Predicted effects of mutations in a 72-residue minibinder against an SMI1 / KNR4 family protein

The target was an SMI1 / KNR4 family protein from Eubacteriales, and the sequence used may be a single domain of it.
Target sequence: MWNKKLQEIKKMNAIFGEEINDGATEKDIQRFLEEIGDVISEEYLHPYINVLKRVNGLEFNGFILYGIDSTLLNNEPKQPINGFIDNNRVWHENEWQRKYIFFGDSNTSWYTYDLLTNKYYELDKPSGEIVDEFDNIDLLVDKLFGDALQ
Starting minibinder sequence: SILEFFVKSYNRVFNKFNEVKGMMTREDAEELERLFREFEEALNRGASLTELKAILKKIRRVLDPAEKKIPR

Co-folded model of the target and the binder:
């Protein structure tokens, strides 16, 4: 689904001599899950972990998909990572945002999962109004990459 | 074209700046206005795509609070 868009982003970065990050290793993922502990149940993270195995964070055209925070990685990433844990801590400083898991953002949108409705949403930044909704993380990521390529 | 892509990206961040200008510090607003002028001047003189991309990246780093939290 979003793999074709990821390859297009990779091609665009290559024009400027830049690379995208590799997928996270099993060791990286184990450290990530250990650091999260009980804060977020692993069942909610499982779909996101599958994305991380393909690409560990991405920033393109101001659109950001979070990755495993750099302090938890064994190897230096090819591009700087916007950390999932760090960003969720920042957003969760606001009470209304604590019901969401944040997977990415842009200048105009947050890309999230709502723990109360069990739906993925694109939210307007800063109002929190629902811009779009998705049944799974792959559709959310596809929308993020699609917007980044526009 | 790649140039059109960067111009669209520029317009998006410019619109966001205008939306949030009143909520930022005077220093940040002045730096962003300088960077927007830099991009427009570079565009007018036919600067390379690499230069345009670099200016746009600087704009985002001042505008996007999330980037200020990530070590570089």
């Amino acid at each position: 689904m979003w793999n074709k868009k990821l390859q297009e982003i990779k091609k665009m970065n290559a024009i400027f001599g830049e690379e995208i990050n590799d997928g996270a290793t099993e060791k990286d993922i184990q450290r990530f899950l250990e650091e999260i502990g009980d804060v977020i149940s692993e069942e909610y993270l499982h779909p996101y972990i599958n994305v991380l195995k393909r690409v560990n964070g991405l920033e393109f055209n101001g659109f950001i998909l979070y990755g495993i925070d750099s302090t938890l990685l064994n190897n230096e990433p090819k591009q700087p990572i916007n950390g999932f844990i760090d960003n969720n801590r920042v957003w969760h400083e606001n009470e209304w945002q604590r019901k969401y898991i944040f997977f990415g953002d842009s200048n105009t949108s947050w890309y999230t999962y709502d723990l109360l409705t069990n739906k993925y949403y694109e939210l307007d930044k800063p109002s929190g109004e629902i811009v779009d909704e998705f049944d799974n993380i792959d559709l959310l990521v596809d929308k993020l990459f699609g917007d980044a390529l526009q | 074209s790649i140039l059109e892509f960067f111009v669209k990206s520029y317009n998006r961040v410019f619109n966001k700046f205008n939306e949030v200008k009143g909520m930022m510090t005077r220093e940040d607003a002045e730096e962003l206005e300088r960077l927007f002028r830099e991009f427009e001047e570079a565009l007018n003189r036919g600067a390379s795509l690499t230069e345009l991309k670099a200016i746009l990246k600087k704009i985002r780093r001042v505008l996007d609070p999330a980037e200020k939290k990530i070590p570089r």
All the structures and all the outcomes described here were computed: each outcome is a predicted change in binding, and none was measured.

The first step combined R12Y and E19T, both in helix 1 of the binder. The double mutant was a much poorer predicted binder than the parent, here the starting design, which was kept. In the parent, Arg12 lay against target Phe63, a strand residue, while Glu19 came only marginally near target Pro126. The variant could not be placed on the target with confidence, so its new contacts cannot be read. Replacing Arg12 removed a positive charge and a long side chain, which may have mattered, but the two mutations were not separated.

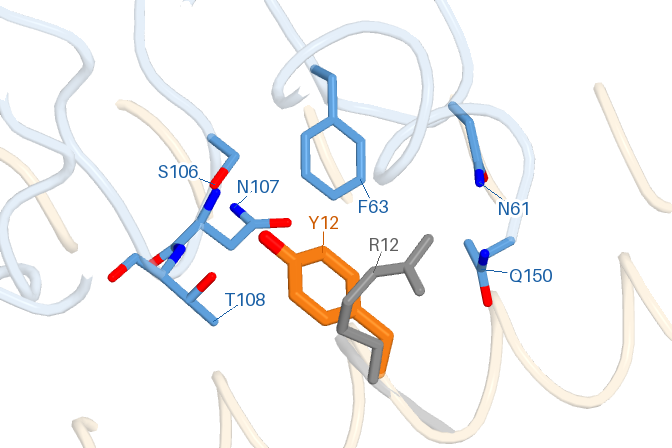
Close-up of R12Y laid onto the earlier design's pose, with the old side chain gray, the new one orange and target residues Asn61, Phe63, Ser106, Asn107, Thr108 and Gln150 blue. In every panel, a dashed line is a polar contact in that particular model; the text follows the consensus of the predictions, so the two can differ.

The next step paired L56V with A66V, both in helix 3 of the binder. It too gave a much poorer predicted binder, and the parent stayed as it was. Leu56 had no lasting contact with the target, and Ala66 only skirted target Asn87, Trp91 and Asp105. The model again gave no reliable placement for the variant, so the contacts do not explain the loss. One possibility is that the extra bulk of Val66 was unwelcome so close to the target, but L56V could equally have been responsible.

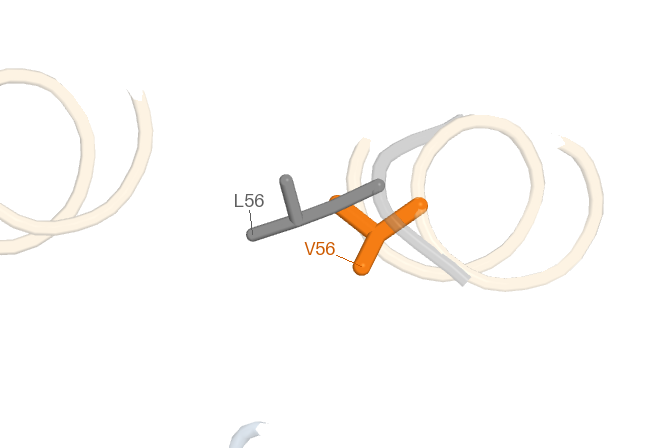
Close-up of L56V laid onto the earlier design's pose, with no target residue close enough to be drawn.

A single mutation followed in helix 3, D64R. The mutant was a better predicted binder than the parent and became the new parent. Asp64 had sat close to target Asp105, a strand residue of the same negative charge. Arg64 instead formed a salt bridge with Asp105, hydrogen-bonded to target Asn87 and lay against target Ile64, although it also came near the positively charged Lys125 of the target. Elsewhere, binder Glu67 gained a hydrogen bond to target Asn107, and binder Lys68 came to rest on target Val90. The likely reason for the gain is the reversal of charge, which turned a repulsion into an attraction.

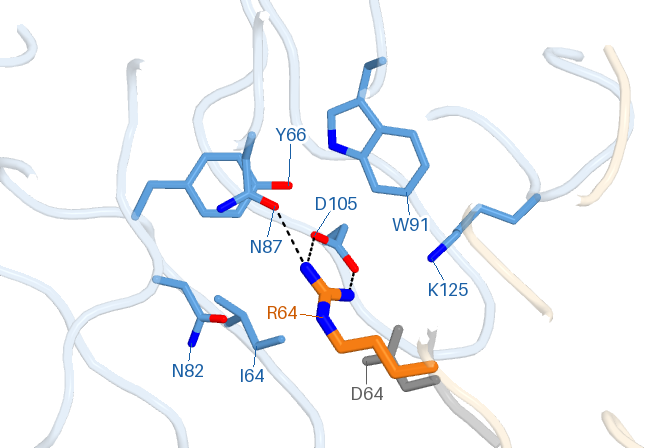
Close-up of D64R, with the old side chain gray, the new one orange and target residues Ile64, Tyr66, Asn82, Asn87, Trp91, Asp105 and Lys125 blue.

Two helix 1 residues were then changed together, F5Q and K16Q. The result was a much poorer predicted binder, so the parent was retained. Phe5 had been buried among target Met12, Phe60, Asn61, Leu149 and Gln150; Gln5 kept only a hydrogen bond to the backbone of Leu149. Lys16 had contacted target Asn107 and Thr108 and hydrogen-bonded to the backbone of Lys125, whereas Gln16 touched Asn107 alone and bonded to its backbone. Hydrogen bonds from binder Ser9 and Arg60 to target Asn61, and from Glu67 to Asn107, also disappeared. A polar side chain probably suits the largely hydrophobic surroundings of position 5 badly, though the share of K16Q is unknown.

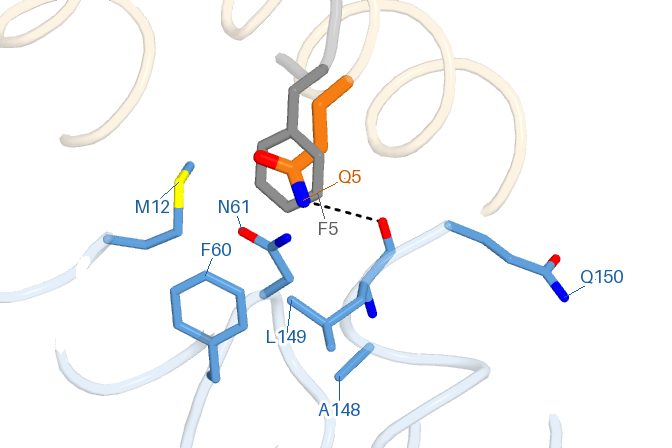
Close-up of F5Q, with the old side chain gray, the new one orange and target residues Met12, Phe60, Asn61, Ala148, Leu149 and Gln150 blue.

The mutation R72E, at the binder's last residue, was made alone. It left the predicted binding about level with the parent, which was not replaced. Arg72 had rested on target Trp96, and Glu72 did the same. The sign of the charge therefore seems to have mattered little in this loop, where contact with the aromatic ring survived the exchange.

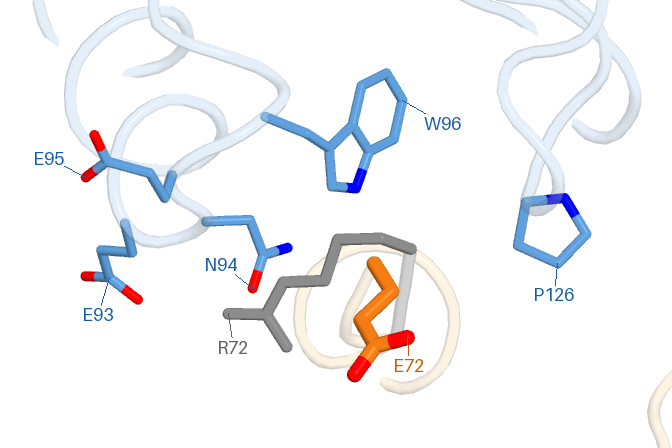
Close-up of R72E, with the old side chain gray, the new one orange and target residues Glu93, Asn94, Glu95, Trp96 and Pro126 blue.

In helix 1, S9N was also tested singly. Asn9 made a poorer predicted binder than the parent, and Ser9 was kept. The contacts alone would not have suggested this: Ser9 hydrogen-bonded to target Asn61, and Asn9 both preserved that bond and added packing against the same residue. Perhaps the larger side chain was harder to accommodate, but the model does not show where the cost arose.

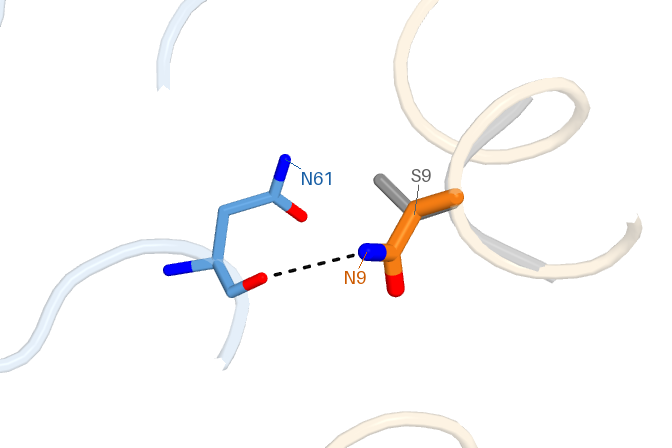
Close-up of S9N, with the old side chain gray, the new one orange and target residue Asn61 blue.

The pair F5L and M23L, both in helix 1, came next. Together they produced no clear change in predicted binding, and the parent stood. Leu5 still lay against target Phe60, Asn61, Leu149 and Gln150, losing only Met12 from the set held by Phe5. Met23 had come no more than marginally near target Pro126, and Leu23 made no lasting contact. Binder Arg64 also lost its packing on target Ile64. Leucine remains hydrophobic, which may be why the pocket around position 5 tolerated it.

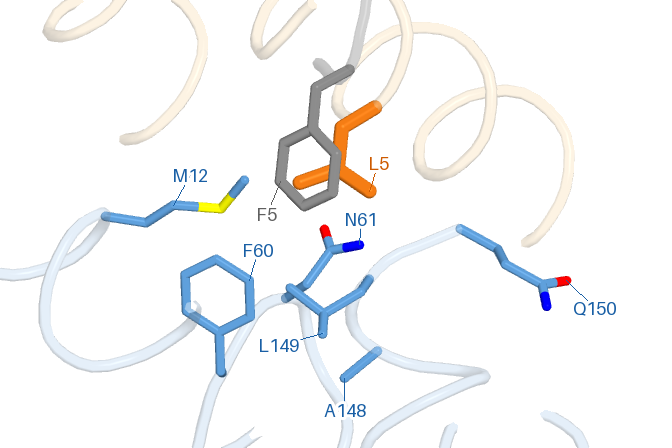
Close-up of F5L, with the old side chain gray, the new one orange and target residues Met12, Phe60, Asn61, Ala148, Leu149 and Gln150 blue.

Three mutations were joined in the following step: I2V and K16R in helix 1, and L49V in helix 3. The triple mutant was a poorer predicted binder, leaving the parent in place. Ile2 had rested on target Ile15, while Val2 lay on target Phe16; Val49 kept the contact of Leu49 with Phe16. Arg16 stayed against target Asn107 but hydrogen-bonded to its backbone instead of that of Lys125, and lost Thr108. Binder Arg64 gained a hydrogen bond to target Asn82 and Arg72 reached Trp91, while binder Arg12 left Phe63 and Glu67 lost its hydrogen bond to Asn107. The smaller valines may have filled the interface less well, but no single mutation can be blamed.

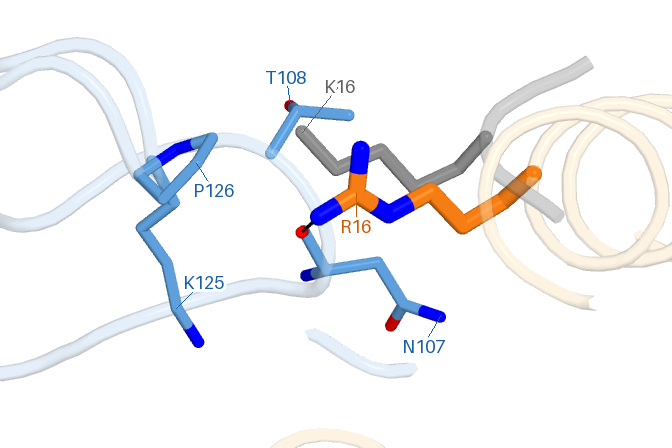
Close-up of K16R, with the old side chain gray, the new one orange and target residues Asn107, Thr108, Lys125 and Pro126 blue.

Next, R12K in helix 1 was combined with L49F in helix 3. This pair was a much poorer predicted binder than the parent, which was kept. Lys12 gave up the contact of Arg12 with target Phe63 and hydrogen-bonded to the backbone of target Gln150 instead. Phe49, although larger than Leu49, was left with only a marginal contact to target Phe16. Keeping the positive charge at position 12 was evidently not enough to offset the other changes, and the extra size at position 49 may have fitted poorly beside Phe16.

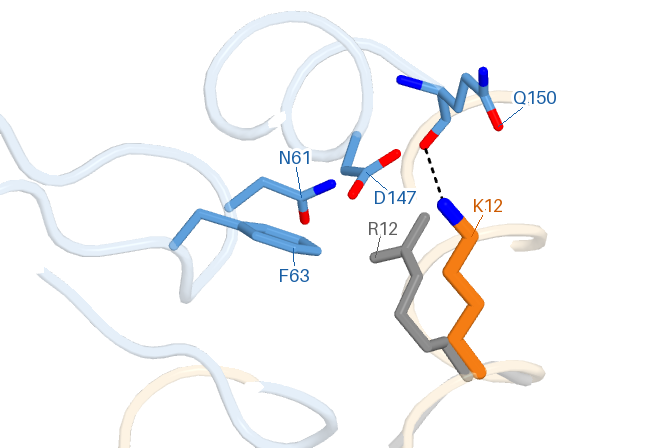
Close-up of R12K, with the old side chain gray, the new one orange and target residues Asn61, Phe63, Asp147 and Gln150 blue.

Two neighbors in helix 3 were changed in the next step, L63Y and R64L. Predicted binding stayed about the same, and the parent was not replaced. Tyr63 rested on target Asn107 just as Leu63 had. Leu64, by contrast, gave up the salt bridge to Asp105 and the hydrogen bond to Asn87, keeping only slight proximity to Ile64 and Asp105. Binder Lys16 gained a salt bridge with target Asp124 but lost its packing on Asn107, and Glu67 lost its hydrogen bond there. The new salt bridge may have made up for part of the lost charge pairing, though the contacts do not settle the matter.

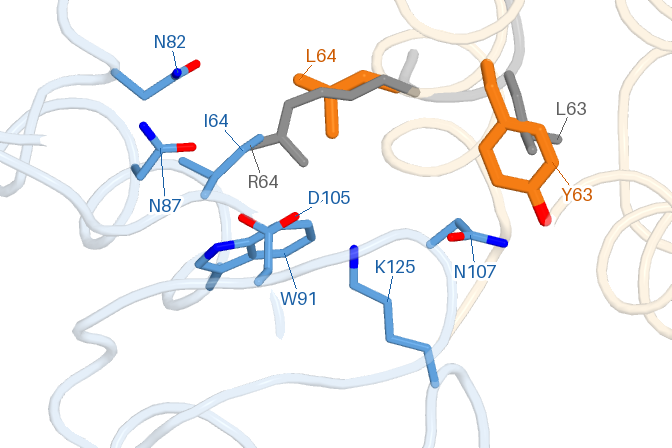
Close-up of R64L and L63Y, with the old side chains gray, the new ones orange and target residues Ile64, Asn82, Asn87, Trp91, Asp105, Asn107 and Lys125 blue.

F6I, in helix 1, was a single mutation. Ile6 made a poorer predicted binder, and the parent kept Phe6. Phe6 had lain against target Phe16, a helix residue, and Ile6 scarcely reached it. The hydrogen bond from binder Glu67 to target Asn107 was also lost. Since isoleucine is hydrophobic too, the likely cost was the loss of the aromatic ring and its size beside Phe16.

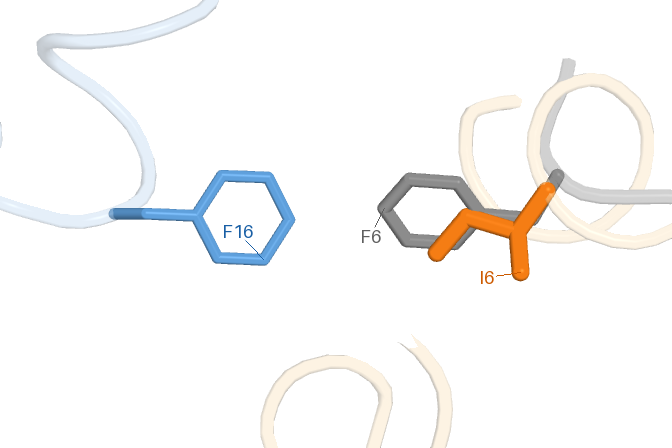
Close-up of F6I, with the old side chain gray, the new one orange and target residue Phe16 blue.

Another lone helix 1 mutation was V20G. It gave a poorer predicted binder than the parent, which remained unchanged. Neither Val20 nor Gly20 held a lasting contact with the target, and the only recorded loss was the hydrogen bond between binder Glu67 and target Asn107. The contacts therefore explain little. Glycine has no side chain, so the harm may have come from the hydrophobic bulk removed from the binder itself.

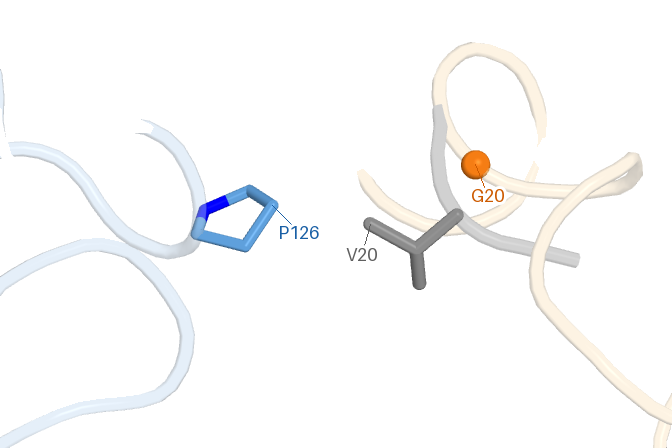
Close-up of V20G, with the old side chain gray, the new one orange and target residue Pro126 blue.

The next step joined F5H in helix 1 with R64Y and E67H in helix 3. The combination was a much poorer predicted binder, and the parent was retained. His5 kept target Met12, Leu149 and Gln150 and hydrogen-bonded to the backbone of Leu149, but lost Phe60 and Asn61. Tyr64 had only marginal contact with Asn107 and Lys125, in place of the salt bridge to Asp105 and the hydrogen bond to Asn87. His67 held nothing, where Glu67 had contacted Asn107 and paired with Lys125. Losing two charge pairs at once probably hurt, but the three effects cannot be separated.

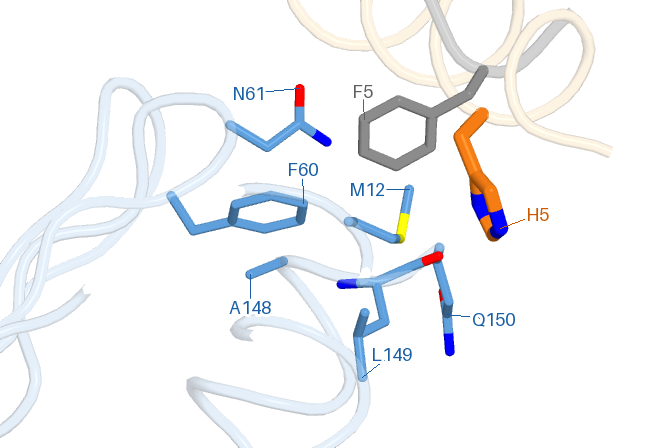
Close-up of F5H, with the old side chain gray, the new one orange and target residues Met12, Phe60, Asn61, Ala148, Leu149 and Gln150 blue.

R60E, in helix 3, was tested alone. It matched the parent in predicted binding, so the parent was left as it was. Arg60 had hydrogen-bonded to target Asn61 and lain against Asn61 and Gly62, both loop residues; Glu60 kept only the contact with Gly62. A positive charge thus seems not to have been essential here, since reversing it made no clear difference.

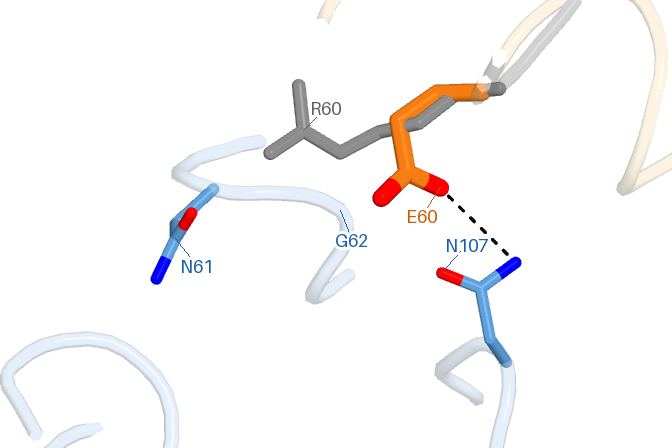
Close-up of R60E, with the old side chain gray, the new one orange and target residues Asn61, Gly62 and Asn107 blue.

The same position was changed again in the next step, as R60Q, together with F5M. This pair was a better predicted binder than the parent and became the new parent. Met5 held target Met12, Phe60 and Leu149 but gave up Asn61 and Gln150. The side chain of Gln60 hydrogen-bonded to the backbone of Asn61 and Gly62, and the residue's own backbone bonded to Asn107. Binder Arg12 reached Thr108, Val13 reached Asn107, and Lys16 paired with Asp124, although Lys16 lost its packing on Asn107 and Glu67 its hydrogen bond there. Glutamine's uncharged polar group may suit this loop, but the gain belongs to the pair.

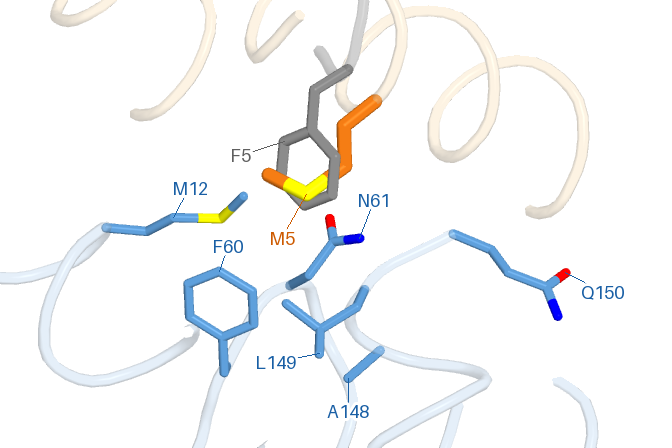
Close-up of F5M, with the old side chain gray, the new one orange and target residues Met12, Phe60, Asn61, Ala148, Leu149 and Gln150 blue.

Three mutations came next: M5F in helix 1, E67Q in helix 3 and R72V in the final loop. The triple mutant was a better predicted binder and replaced the parent. Phe5 regained target Asn61 and Gln150 while keeping Met12, Phe60 and Leu149. Gln67 exchanged the salt bridge of Glu67 with Lys125 for a hydrogen bond to the backbone of Asn107. Val72 moved onto Asn94, giving up the contact of Arg72 with Trp96 and its hydrogen bond to the backbone of Ser127. Binder Arg12 and Gln60 also gained hydrogen bonds, to the backbone of Gln150 and to Asn61. The larger aromatic side chain at position 5 probably helped, but its share was not isolated.

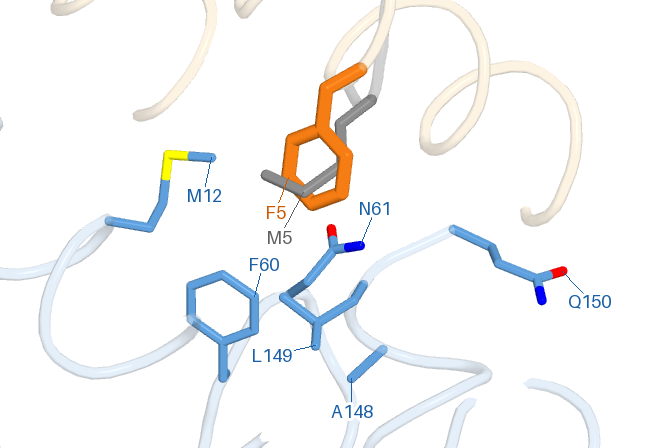
Close-up of M5F, with the old side chain gray, the new one orange and target residues Met12, Phe60, Asn61, Ala148, Leu149 and Gln150 blue.

Two adjacent helix 1 residues were then altered, R12I and V13F. The pair was a poorer predicted binder than the parent, which was kept. Arg12 had contacted target Phe63 and Thr108 and hydrogen-bonded to the backbone of Gln150; Ile12 only lay against Gln150. Phe13 kept the contact of Val13 with Asn107 and added Asn61. Binder Gln60 lost its hydrogen bond to the backbone of Asn61, and binder Arg61 its salt bridge with target Glu59. Ile12 could not replace the polar, charged end of arginine, a likely part of the cost.

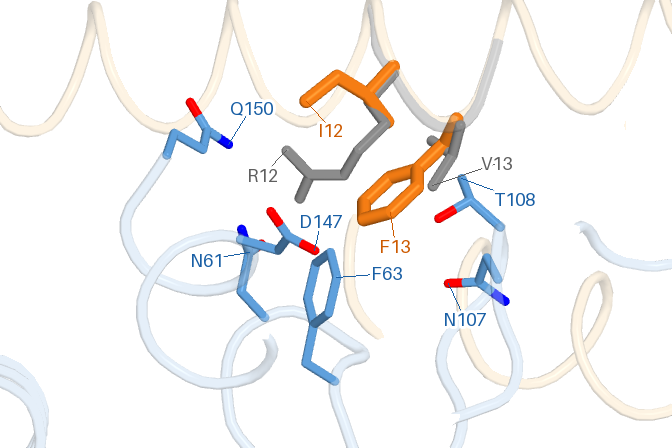
Close-up of R12I and V13F, with the old side chains gray, the new ones orange and target residues Asn61, Phe63, Asn107, Thr108, Asp147 and Gln150 blue.

The best design overall was therefore the parent from the step that joined M5F, E67Q and R72V. It was a far better predicted binder than the starting design, from which it differed by R60Q, D64R, E67Q and R72V.
Final minibinder sequence: SILEFFVKSYNRVFNKFNEVKGMMTREDAEELERLFREFEEALNRGASLTELKAILKKIQRVLRPAQKKIPV

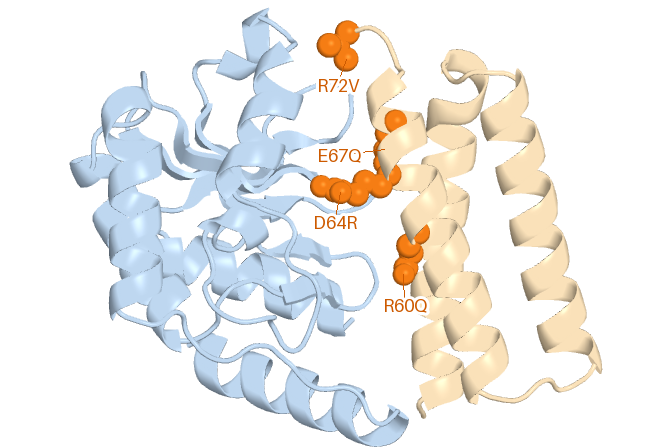
The whole final complex, with the target pale blue, the binder pale orange and the side chains that differ from the start shown as orange spheres.

Taken together, the predictions favored a binder that set hydrophobic side chains from helix 1 against the target and placed polar or charged ones where its loops and acidic residues lay. At position 5, next to target Met12, Phe60 and Leu149, a sizeable hydrophobic residue was favored: phenylalanine was in the best design, and leucine and methionine appeared in steps without a loss, while glutamine and histidine appeared only in much poorer combinations. Position 6 favored phenylalanine against target Phe16, and isoleucine alone was poorer. Position 9 favored the small, polar serine beside Asn61.

Arginine was favored at position 12, near Phe63, Thr108 and Gln150. Tyrosine, lysine and isoleucine all accompanied losses there, though always with a second mutation. Lysine at position 16 could reach Asp124 and the backbone of Lys125; its replacements also fared worse only in company. At position 64, a positive charge facing Asp105 was clearly favored over a negative one, although leucine, paired with L63Y, cost nothing clear. Position 60 wanted no particular charge, and glutamine there was part of a gain. Glutamine at position 67 and valine at position 72 also belonged to a gain, without individual proof.

What the predictions advised against was a negative charge near Asp105, a polar side chain in the hydrophobic site of position 5, and the loss of the aromatic ring facing Phe16. They also cautioned against trimming Val20, even though it made no lasting contact in the design where it was tested.